The target was an XRE-family HTH domain from a Clostridiaceae DNA-binding transcriptional regulator.

Target sequence: MTIVAKNENLRAARLRSGMSIRMLSKTAGLSTATVSKIENKKSMPNPSTAKKICEALNSDFDNLFEITESGKGV

Starting antibody Fv, with heavy (HC) and light (LC) chains each numbered sequentially: VH: DVQLVESGGGLVQPGGSRKLSCAASGFTFSSYDMHWVRQAPEKGLEWVAYINKIGNIKYYADTVKGRFTISRDNPKNTLFLQMTSLRSEDTAMYYCAREYYSEEYSTFYMDVWGAGTTVTVSS VL: DIQLTQSPASLAVSLGQRVTISCRASESLSLDGNNFLQWYQQKPGQPPKLLIYAASVLESGVPARFSGSGSGTDFSLNIHPVEEDDIAMYFCQQDDVLPYTFGGGTKLEIK

The two are predicted to dock like this:
């Protein structure tokens, strides 16, 4: 099982909160590259990273992320 | 005339406590994130703590985590650093600094600094 | 934590010479054309003063003889021509992620 970002929902939640990627990264305690890669589907977050983003955006996990049972190569 | 003025320094015994204050004037204090930065004698700069403009997001250097608490009183335009369990390695000049965010360049920087207040932990 | 290594630790130059101070980061400080690196000047007995932000942008009131360059992990502060007023410590600092970190400093003297 892996955590996958709902990219459009994540970007929309960030923009509605008035946050740049830089601001979200500082609020969540993450590097700018980490947040940028997750929002642009270049990286999959671990559970603690996903939690930090949800808390920073004051949004539920299911709004921003989903858990997929398929690994790569199914 | 934007100004930050630190106070509350002095001589303290190891294991003691001290609360530093930073009085802000000439700008809307509640609109700015703030930092404490320290400098040991004849040494470089060490970032100590951060607090956002609202006061609900705080971060600390590992060297002070669990011992120091940053806080702010926005109505009184004052930033604080509560220090406990002081050690000789905490001896330094303590600066408060205002953080500015440039949207154009996507960068945070400390554009205004106080003159500092010295904490000396005797040993 | 992102470590910043400055070189040289100190130098003495003649008035009018060029000075280059290097700052090397343990990981990239660049994303999407933006650089997360500042330079501060600290004169004896004074607090630090911002010179350059975003690696290359001069703060208001800073003389044009100061310039910054670099990207990725390698950054430079350049002073030309060096004047007597430039006797100070110089520090680089990253704003990519907390804890913010500083370089070890470079002491500039005039001989």
């Amino acid at each position: 099982m892996t955590i996958v970002a709902k990219n459009e929902n994540l970007r929309a939640a960030r923009l509605r909160s008035g946050m740049s990627i830089r601001m979200l990264s500082k609020t969540a305690g993450l590097s700018t590259a980490t947040v940028s890669k997750i929002e642009n589907k270049k990286s999959m977050p671990n559970p603690s990273t996903a939690k930090k983003i949800c808390e920073a955006l004051n949004s539920d996990f299911d709004n921003l992320f989903e858990i997929t049972e398929s690994g790569k190569g199914v | 005339d934007v100004q930050l003025v630190e106070s509350g320094g002095g001589l303290v015994q190891p294991g003691g406590s001290r609360k530093l204050s930073c009085a802000a004037s000439g700008f809307t204090f509640s609109s700015y994130d703030m930092h404490w930065v320290r400098q040991a004698p004849e040494k470089g700069l060490e970032w100590v703590a951060y607090i956002n403009k609202i006061g609900n997001i705080k971060y600390y250097a590992d060297t002070v985590k669990g011992r120091f608490t940053i806080s702010r009183d926005n109505p009184k335009n004052t930033l604080f650093l509560q220090m406990t369990s002081l050690r000789s390695e905490d001896t330094a000049m303590y600066y408060c600094a205002r953080e500015y965010y440039s949207e154009e360049y996507s960068t945070f920087y400390m554009d205004v600094w106080g003159a500092g207040t010295t904490v000396t932990v005797s040993s | 934590d992102i470590q910043l290594t400055q070189s040289p630790a100190s130098l003495a130059v003649s008035l009018g010479q060029r000075v280059t101070i290097s700052c090397r980061a343990s990981e990239s400080l660049s994303l999407d054309g933006n650089n997360f690196l500042q330079w501060y000047q600290q004169k004896p007995g004074q607090p630090p003063k911002l010179l350059i932000y975003a690696a290359s942008v001069l703060e208001s009131g800073v003389p044009a003889r100061f310039s910054g360059s670099g990207s990725g992990t390698d950054f430079s502060l350049n002073i030309h021509p060096v004047e007597e007023d430039d006797i100070a410590m110089y520090f680089c600092q990253q704003d990519d992620v907390l804890p913010y970190t500083f370089g070890g400093g470079t002491k500039l003297e005039i001989k």

None of these binders was made or assayed; all structures and binding effects were computed.

## Step 1

The variant HC Y101→S/HC T107→D/LC D96→Q/LC L98→W was predicted to be strongly destabilizing for binding. In the parent sequence, HC Y101 hydrogen-bonded to target S20 and lay against R22 and M23, while HC T107 only grazed R22. LC D96 formed a salt bridge with target R22, and LC L98 rested on target K26. The variant could not be placed reliably, possibly because it lost both a ring and a well-positioned charge.

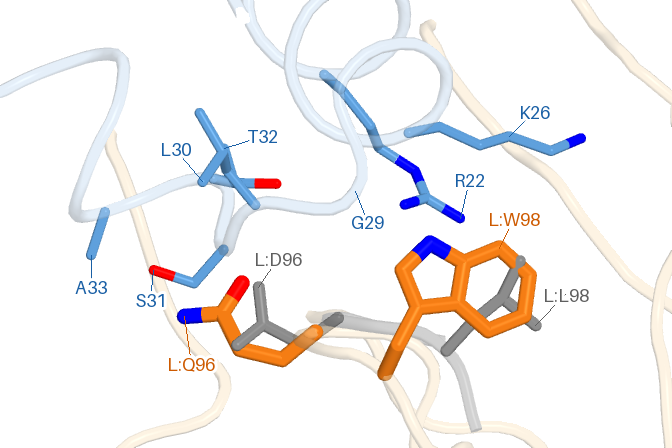
LC D96→Q and L98→W near target R22, K26 and T32, with old side chains gray, new ones orange and target residues blue. The close-ups each come from a single predicted structure, whose polar contacts are dashed; some don't hold up in repeat predictions, and the text doesn't count them.

## Step 2

For HC D33→L/LC D95→N, predicted binding was much lower. HC D33, in CDR-H1, had formed a salt bridge with target K26, and LC D95, in CDR-L3, another with target R22. No dependable complex emerged. Both replacements were uncharged, which suggested that these basic target residues needed acidic partners.

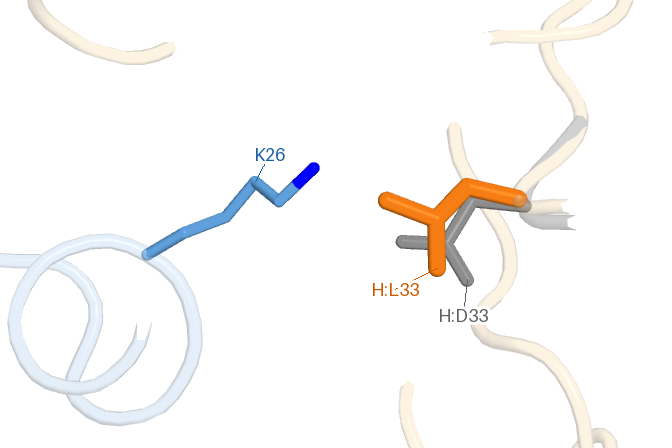
HC D33→L beside target K26, overlaid on the parent's pose.

## Step 3

Carrying HC Y50→S/HC F108→N, the binder was severely impaired in modelled binding. Both original rings had lain against target K26, and HC F108 also touched R22. Lysine and arginine have long hydrocarbon stems that aromatic rings can cover. Small polar residues probably could not supply that surface, and the variant's position was uncertain.

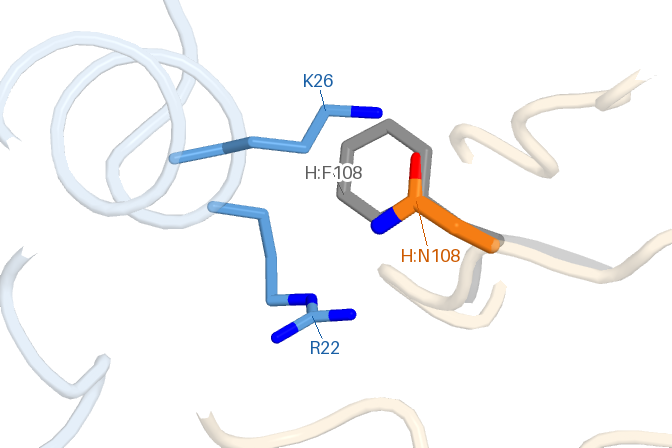
HC F108→N near target R22 and K26, overlaid on the parent's pose.

## Step 4

HC I57→A/HC F108→L greatly weakened predicted binding, leaving no credible binding mode. HC I57, in CDR-H2, had only brushed target T27. Leucine kept HC position 108 hydrophobic but removed the flat ring beside target R22 and K26. Shape may therefore have mattered there, although the two mutations were not separated.

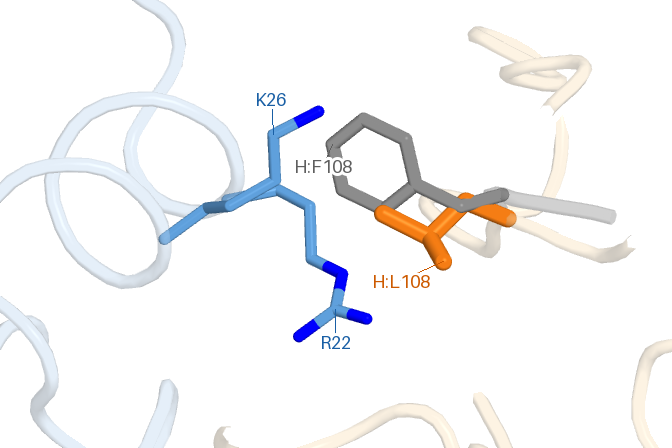
HC F108→L beside target R22 and K26.

## Step 5

The combination HC I57→A/HC Y101→V/HC E103→V/HC S106→D was computed to be destabilizing for binding, though less so than the preceding variants. Its geometry remained unresolved. Valine could not reproduce the hydrogen bond from HC Y101 to target S20, a plausible cost. HC S106 had bonded to target R22 through its backbone, HC I57 had been marginal, and HC E103 had made no persistent contact.

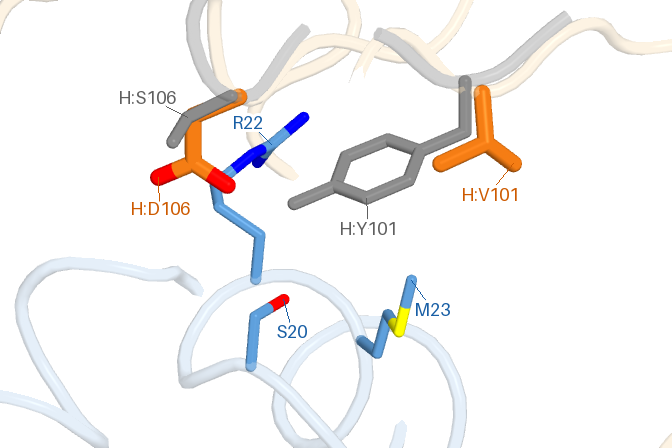
HC Y101→V and S106→D near target S20, R22 and M23.

## Step 6

For HC S106→Q/LC D95→E, predicted binding was essentially steady. LC E95 kept the salt bridge and backbone hydrogen bond to target R22, so a longer acid appeared to be tolerated. HC Q106 retained its backbone bond to the same arginine but no longer nestled against it. The parent sequence was retained.

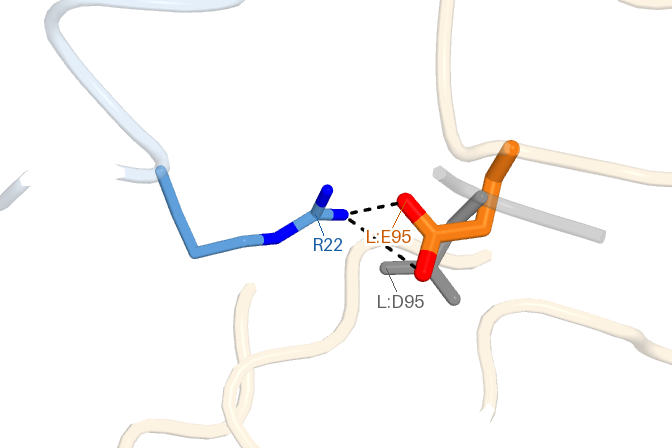
LC D95→E beside target R22.

## Step 7

With HC I57→L/LC F36→G/LC D96→E/LC L98→G, the binder was heavily impaired in predicted binding and could not be positioned with confidence. The glycines removed the LC F36 ring from target R22 and T32, and the LC L98 side chain from target K26. This lost surface seemed a likelier cause than the conservative mutations at HC I57 and LC D96.

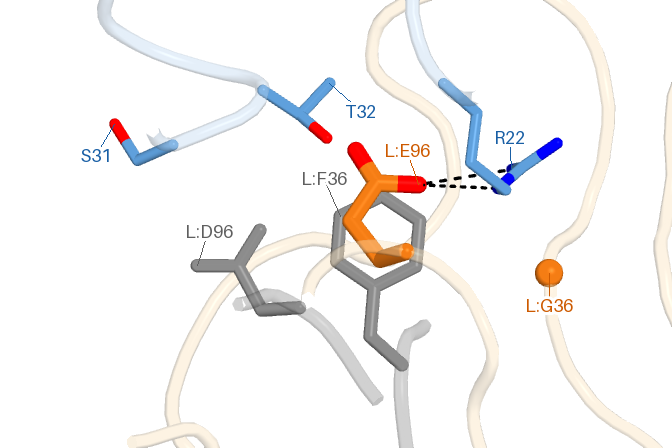
LC D96→E and F36→G near target R22, S31 and T32.

## Step 8

LC N34→D/LC D96→E strengthened predicted binding, and the variant became the parent sequence. LC E96 gave up the salt bridge to target R22 but kept its backbone bond there. The longer side chain lay against target S31 and hydrogen-bonded to the backbone of T32 and A33, while LC F36 lost contact with T32. LC position 34 made no lasting contact in either form, although its added negative charge may have suited this basic target.

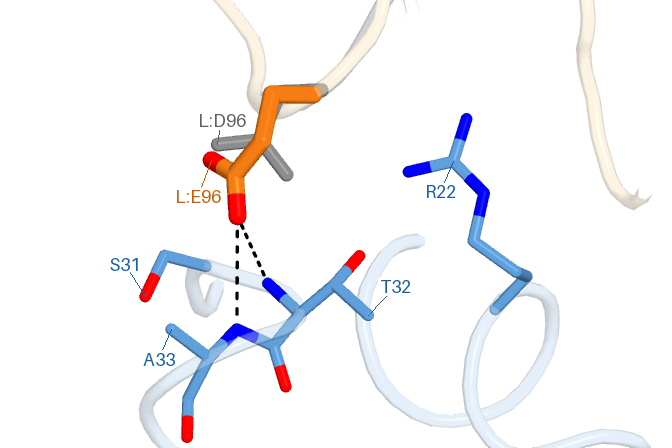
LC D96→E beside target R22, S31, T32 and A33.

## Step 9

The set HC E104→R/HC S106→Q/HC M110→F/LC E96→D was predicted to be stabilizing for binding and was carried forward, along with the earlier LC D34. Restored LC D96 regained the salt bridge to target R22 and hydrogen-bonded to both the side chain and backbone of T32. HC Q106 added close contact with target R22, and LC F36 again met T32, although LC L98 loosened from K26.

HC positions 104 and 110 had no consistent target contact before or after, so contacts did not explain their contribution, if any. Both acids at LC position 96 had now appeared in improved variants, and neither was shown to be superior alone.

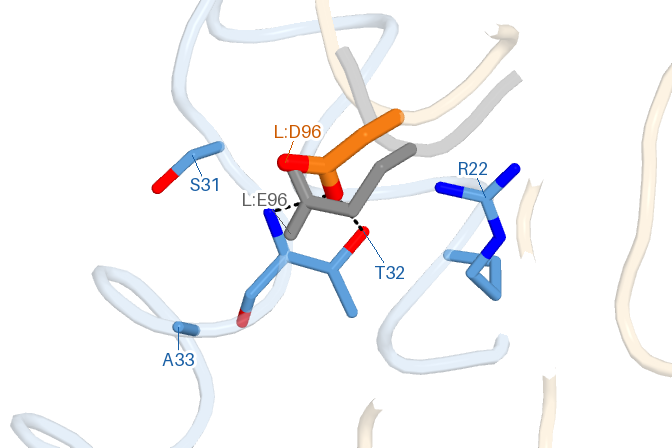
LC E96→D beside target R22, S31, T32 and A33.

## Step 10

For HC Y101→T/HC F108→V/LC Y100→N, computed binding was far lower, with no trustworthy complex. In the parent sequence, both HC rings covered target R22 and M23, HC F108 also reached K26, and LC Y100 skimmed that lysine. The shorter replacements probably left this helical face poorly covered.

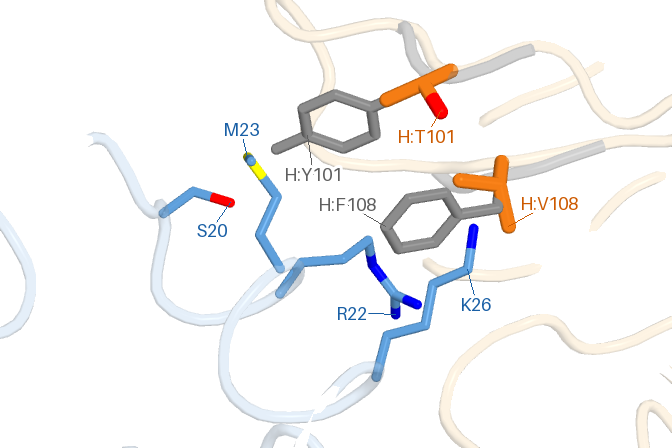
HC F108→V and Y101→T near target S20, R22, M23 and K26.

## Step 11

Carrying HC D33→Q/HC Y59→N/HC F108→L/LC Y100→E, the binder was markedly impaired in predicted binding, and its orientation was undetermined. HC Y59 had rested on target G29 and hydrogen-bonded to the backbone of T27 and G29, which asparagine was probably too short to reach. Target K26 also lost its acidic partner HC D33 and the neighboring HC F108 ring. The new acid at LC position 100 evidently did not compensate.

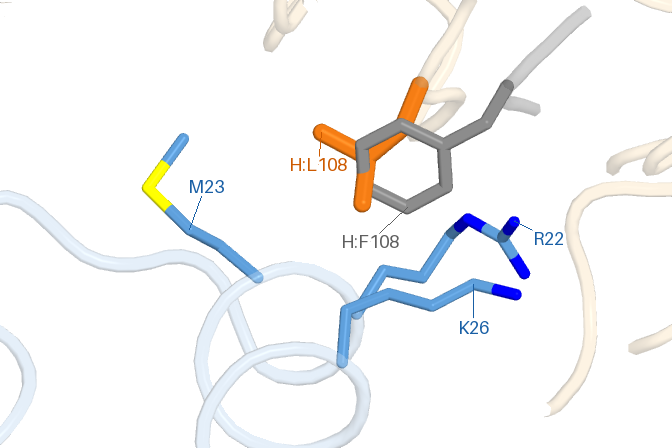
HC F108→L beside target R22, M23 and K26.

## Step 12

LC F36→N/LC L98→D sharply weakened predicted binding and gave no reliable model of the complex. LC F36, in CDR-L1, had spanned target R22 and T32, whereas LC L98 had made only slight contact with K26. An added acid near the lysine did not appear to make up for the lost nonpolar surface.

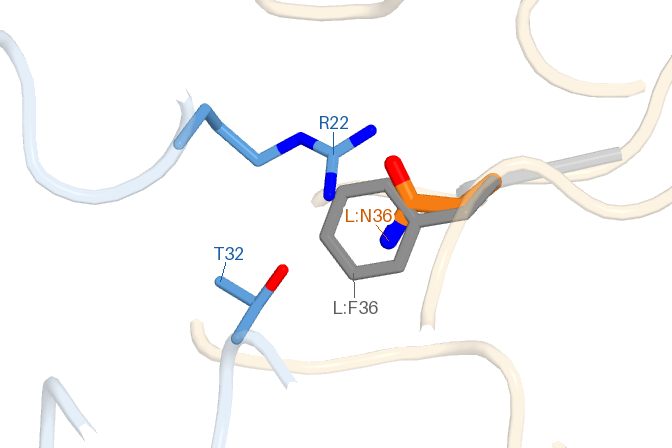
LC F36→N near target R22 and T32, overlaid on the parent's pose.

## Step 13

The pair HC I57→V/LC Y100→D was predicted to be highly destabilizing for binding, with no settled placement. HC I57 by now sat against target T27, and valine shortened it only slightly. LC Y100 had merely grazed target K26. These modest contacts did not readily explain so large a loss, although the tyrosine may have supported the surrounding loops.

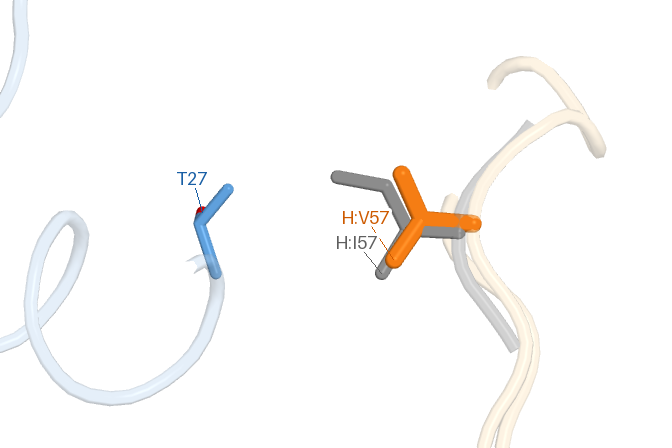
HC I57→V beside target T27, overlaid on the parent's pose.

## Step 14

For HC Y59→I/HC E99→S/HC F108→V/LC D96→S, modelled binding was much lower and the arrangement uncertain. The serines removed the acids through which HC E99 paired with target K26 and LC D96 with target R22. The other mutations eliminated the rings over target G29 and the R22–K26 helix. Any of these losses could have contributed.

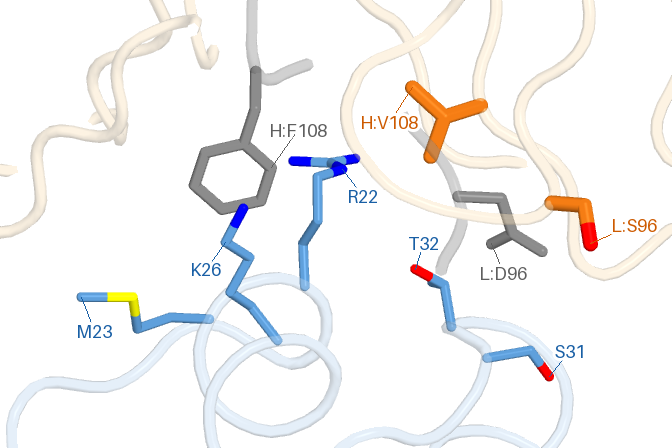
LC D96→S and HC F108→V near target R22, M23, K26, S31 and T32.

## Step 15

With HC Q106→M/LC F36→I, the binder was greatly impaired in predicted binding and lacked a well-defined position. Both original residues had flanked target R22. Methionine could in principle keep the backbone hydrogen bond made by HC Q106, so suspicion fell more on LC F36. Branched isoleucine, though hydrophobic, may have fitted target R22 and T32 less well than a ring.

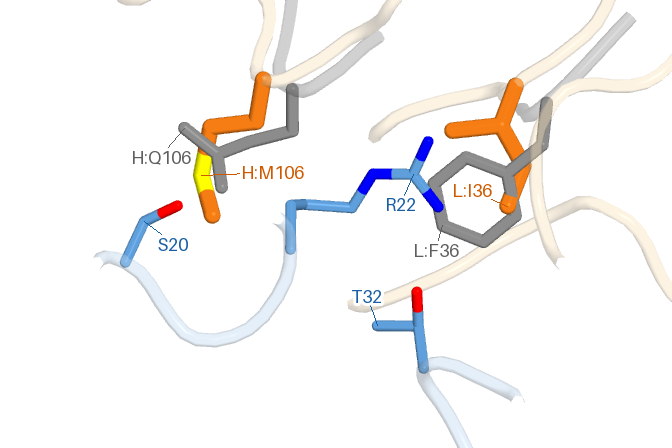
HC Q106→M and LC F36→I near target S20, R22 and T32.

## Step 16

HC E99→Q/LC L31→T/LC D96→L/LC L98→Q substantially weakened predicted binding, and no convincing complex was obtained. The mutations at HC E99 and LC D96 neutralized partners of target K26 and R22, respectively, again pointing to a need for charge pairing. LC L31 had leaned on target T32 and LC L98 lightly on K26, and both became more polar.

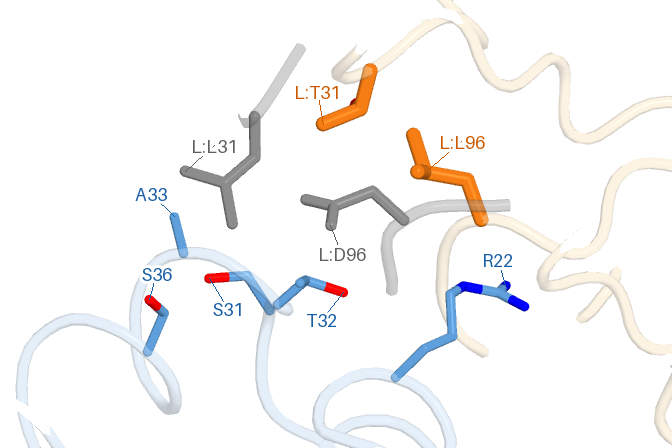
LC D96→L and L31→T near target R22, S31, T32, A33 and S36.

## Step 17

The variant HC E99→D/LC L98→F/LC Y100→W was predicted to be strongly stabilizing for binding and replaced the parent sequence. HC D99 preserved the salt bridge to target K26. LC F98 and W100 both pressed against that lysine, which their predecessors had only brushed. HC Y59 gained contact with target T27 and a hydrogen bond to the A28 backbone, while LC D96 lost its backbone bond to R22. A tighter aromatic enclosure of the charge-paired lysine was a plausible explanation, but no mutation was isolated.

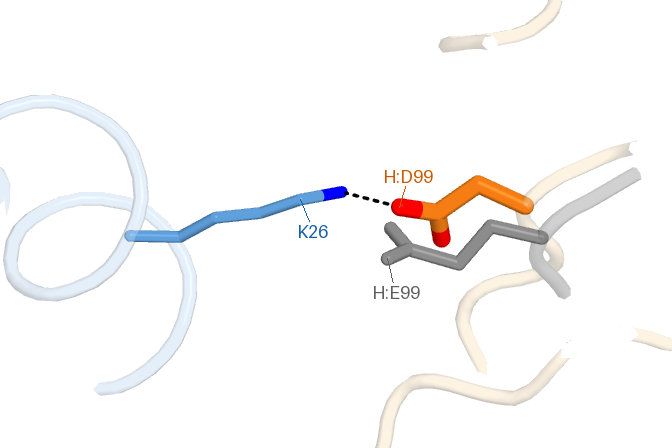
HC E99→D beside target K26.

## Final design and target preferences

The step 17 variant was the best overall, with a confidently modelled interface and far better predicted binding than the start. It carried HC E99→D/HC E104→R/HC S106→Q/HC M110→F and LC N34→D/LC L98→F/LC Y100→W.

Final sequence: VH: DVQLVESGGGLVQPGGSRKLSCAASGFTFSSYDMHWVRQAPEKGLEWVAYINKIGNIKYYADTVKGRFTISRDNPKNTLFLQMTSLRSEDTAMYYCARDYYSERYQTFYFDVWGAGTTVTVSS VL: DIQLTQSPASLAVSLGQRVTISCRASESLSLDGDNFLQWYQQKPGQPPKLLIYAASVLESGVPARFSGSGSGTDFSLNIHPVEEDDIAMYFCQQDDVFPWTFGGGTKLEIK

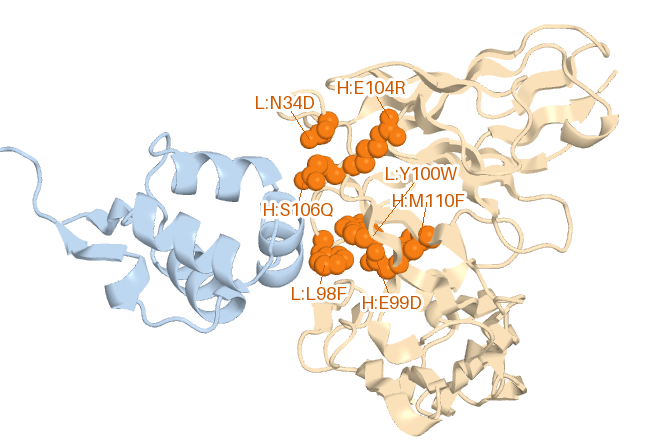
The final complex, with the target pale blue, the binder pale orange and side chains differing from the start as orange spheres.

The predictions favored surrounding target R22 and K26 with both acids and aromatic rings. For K26, this meant acids at HC positions 33 and 99, with rings at HC 50 and 108 and LC 98 and 100. For R22, it meant acids at LC 95 and 96, with rings at HC 101 and 108 and LC 36. Either aspartate or glutamate was accommodated at HC 99, LC 95 and LC 96.

Around this core, the favored design used tyrosines at HC 59 and 101 to hydrogen-bond to the target's T27–G29 backbone and S20, respectively. HC I57, LC L31 and LC V97 supplied nonpolar contact with target T27, T32 and L30–S31.

The predictions disfavored neutralizing the interface acids, exchanging rings for aliphatic or small polar residues, and placing acids at LC 98 or 100. Bulk was no guarantee, since tryptophan at LC 98 appeared in a much poorer variant. Because every step combined mutations, these preferences remained inferences from groups of changes.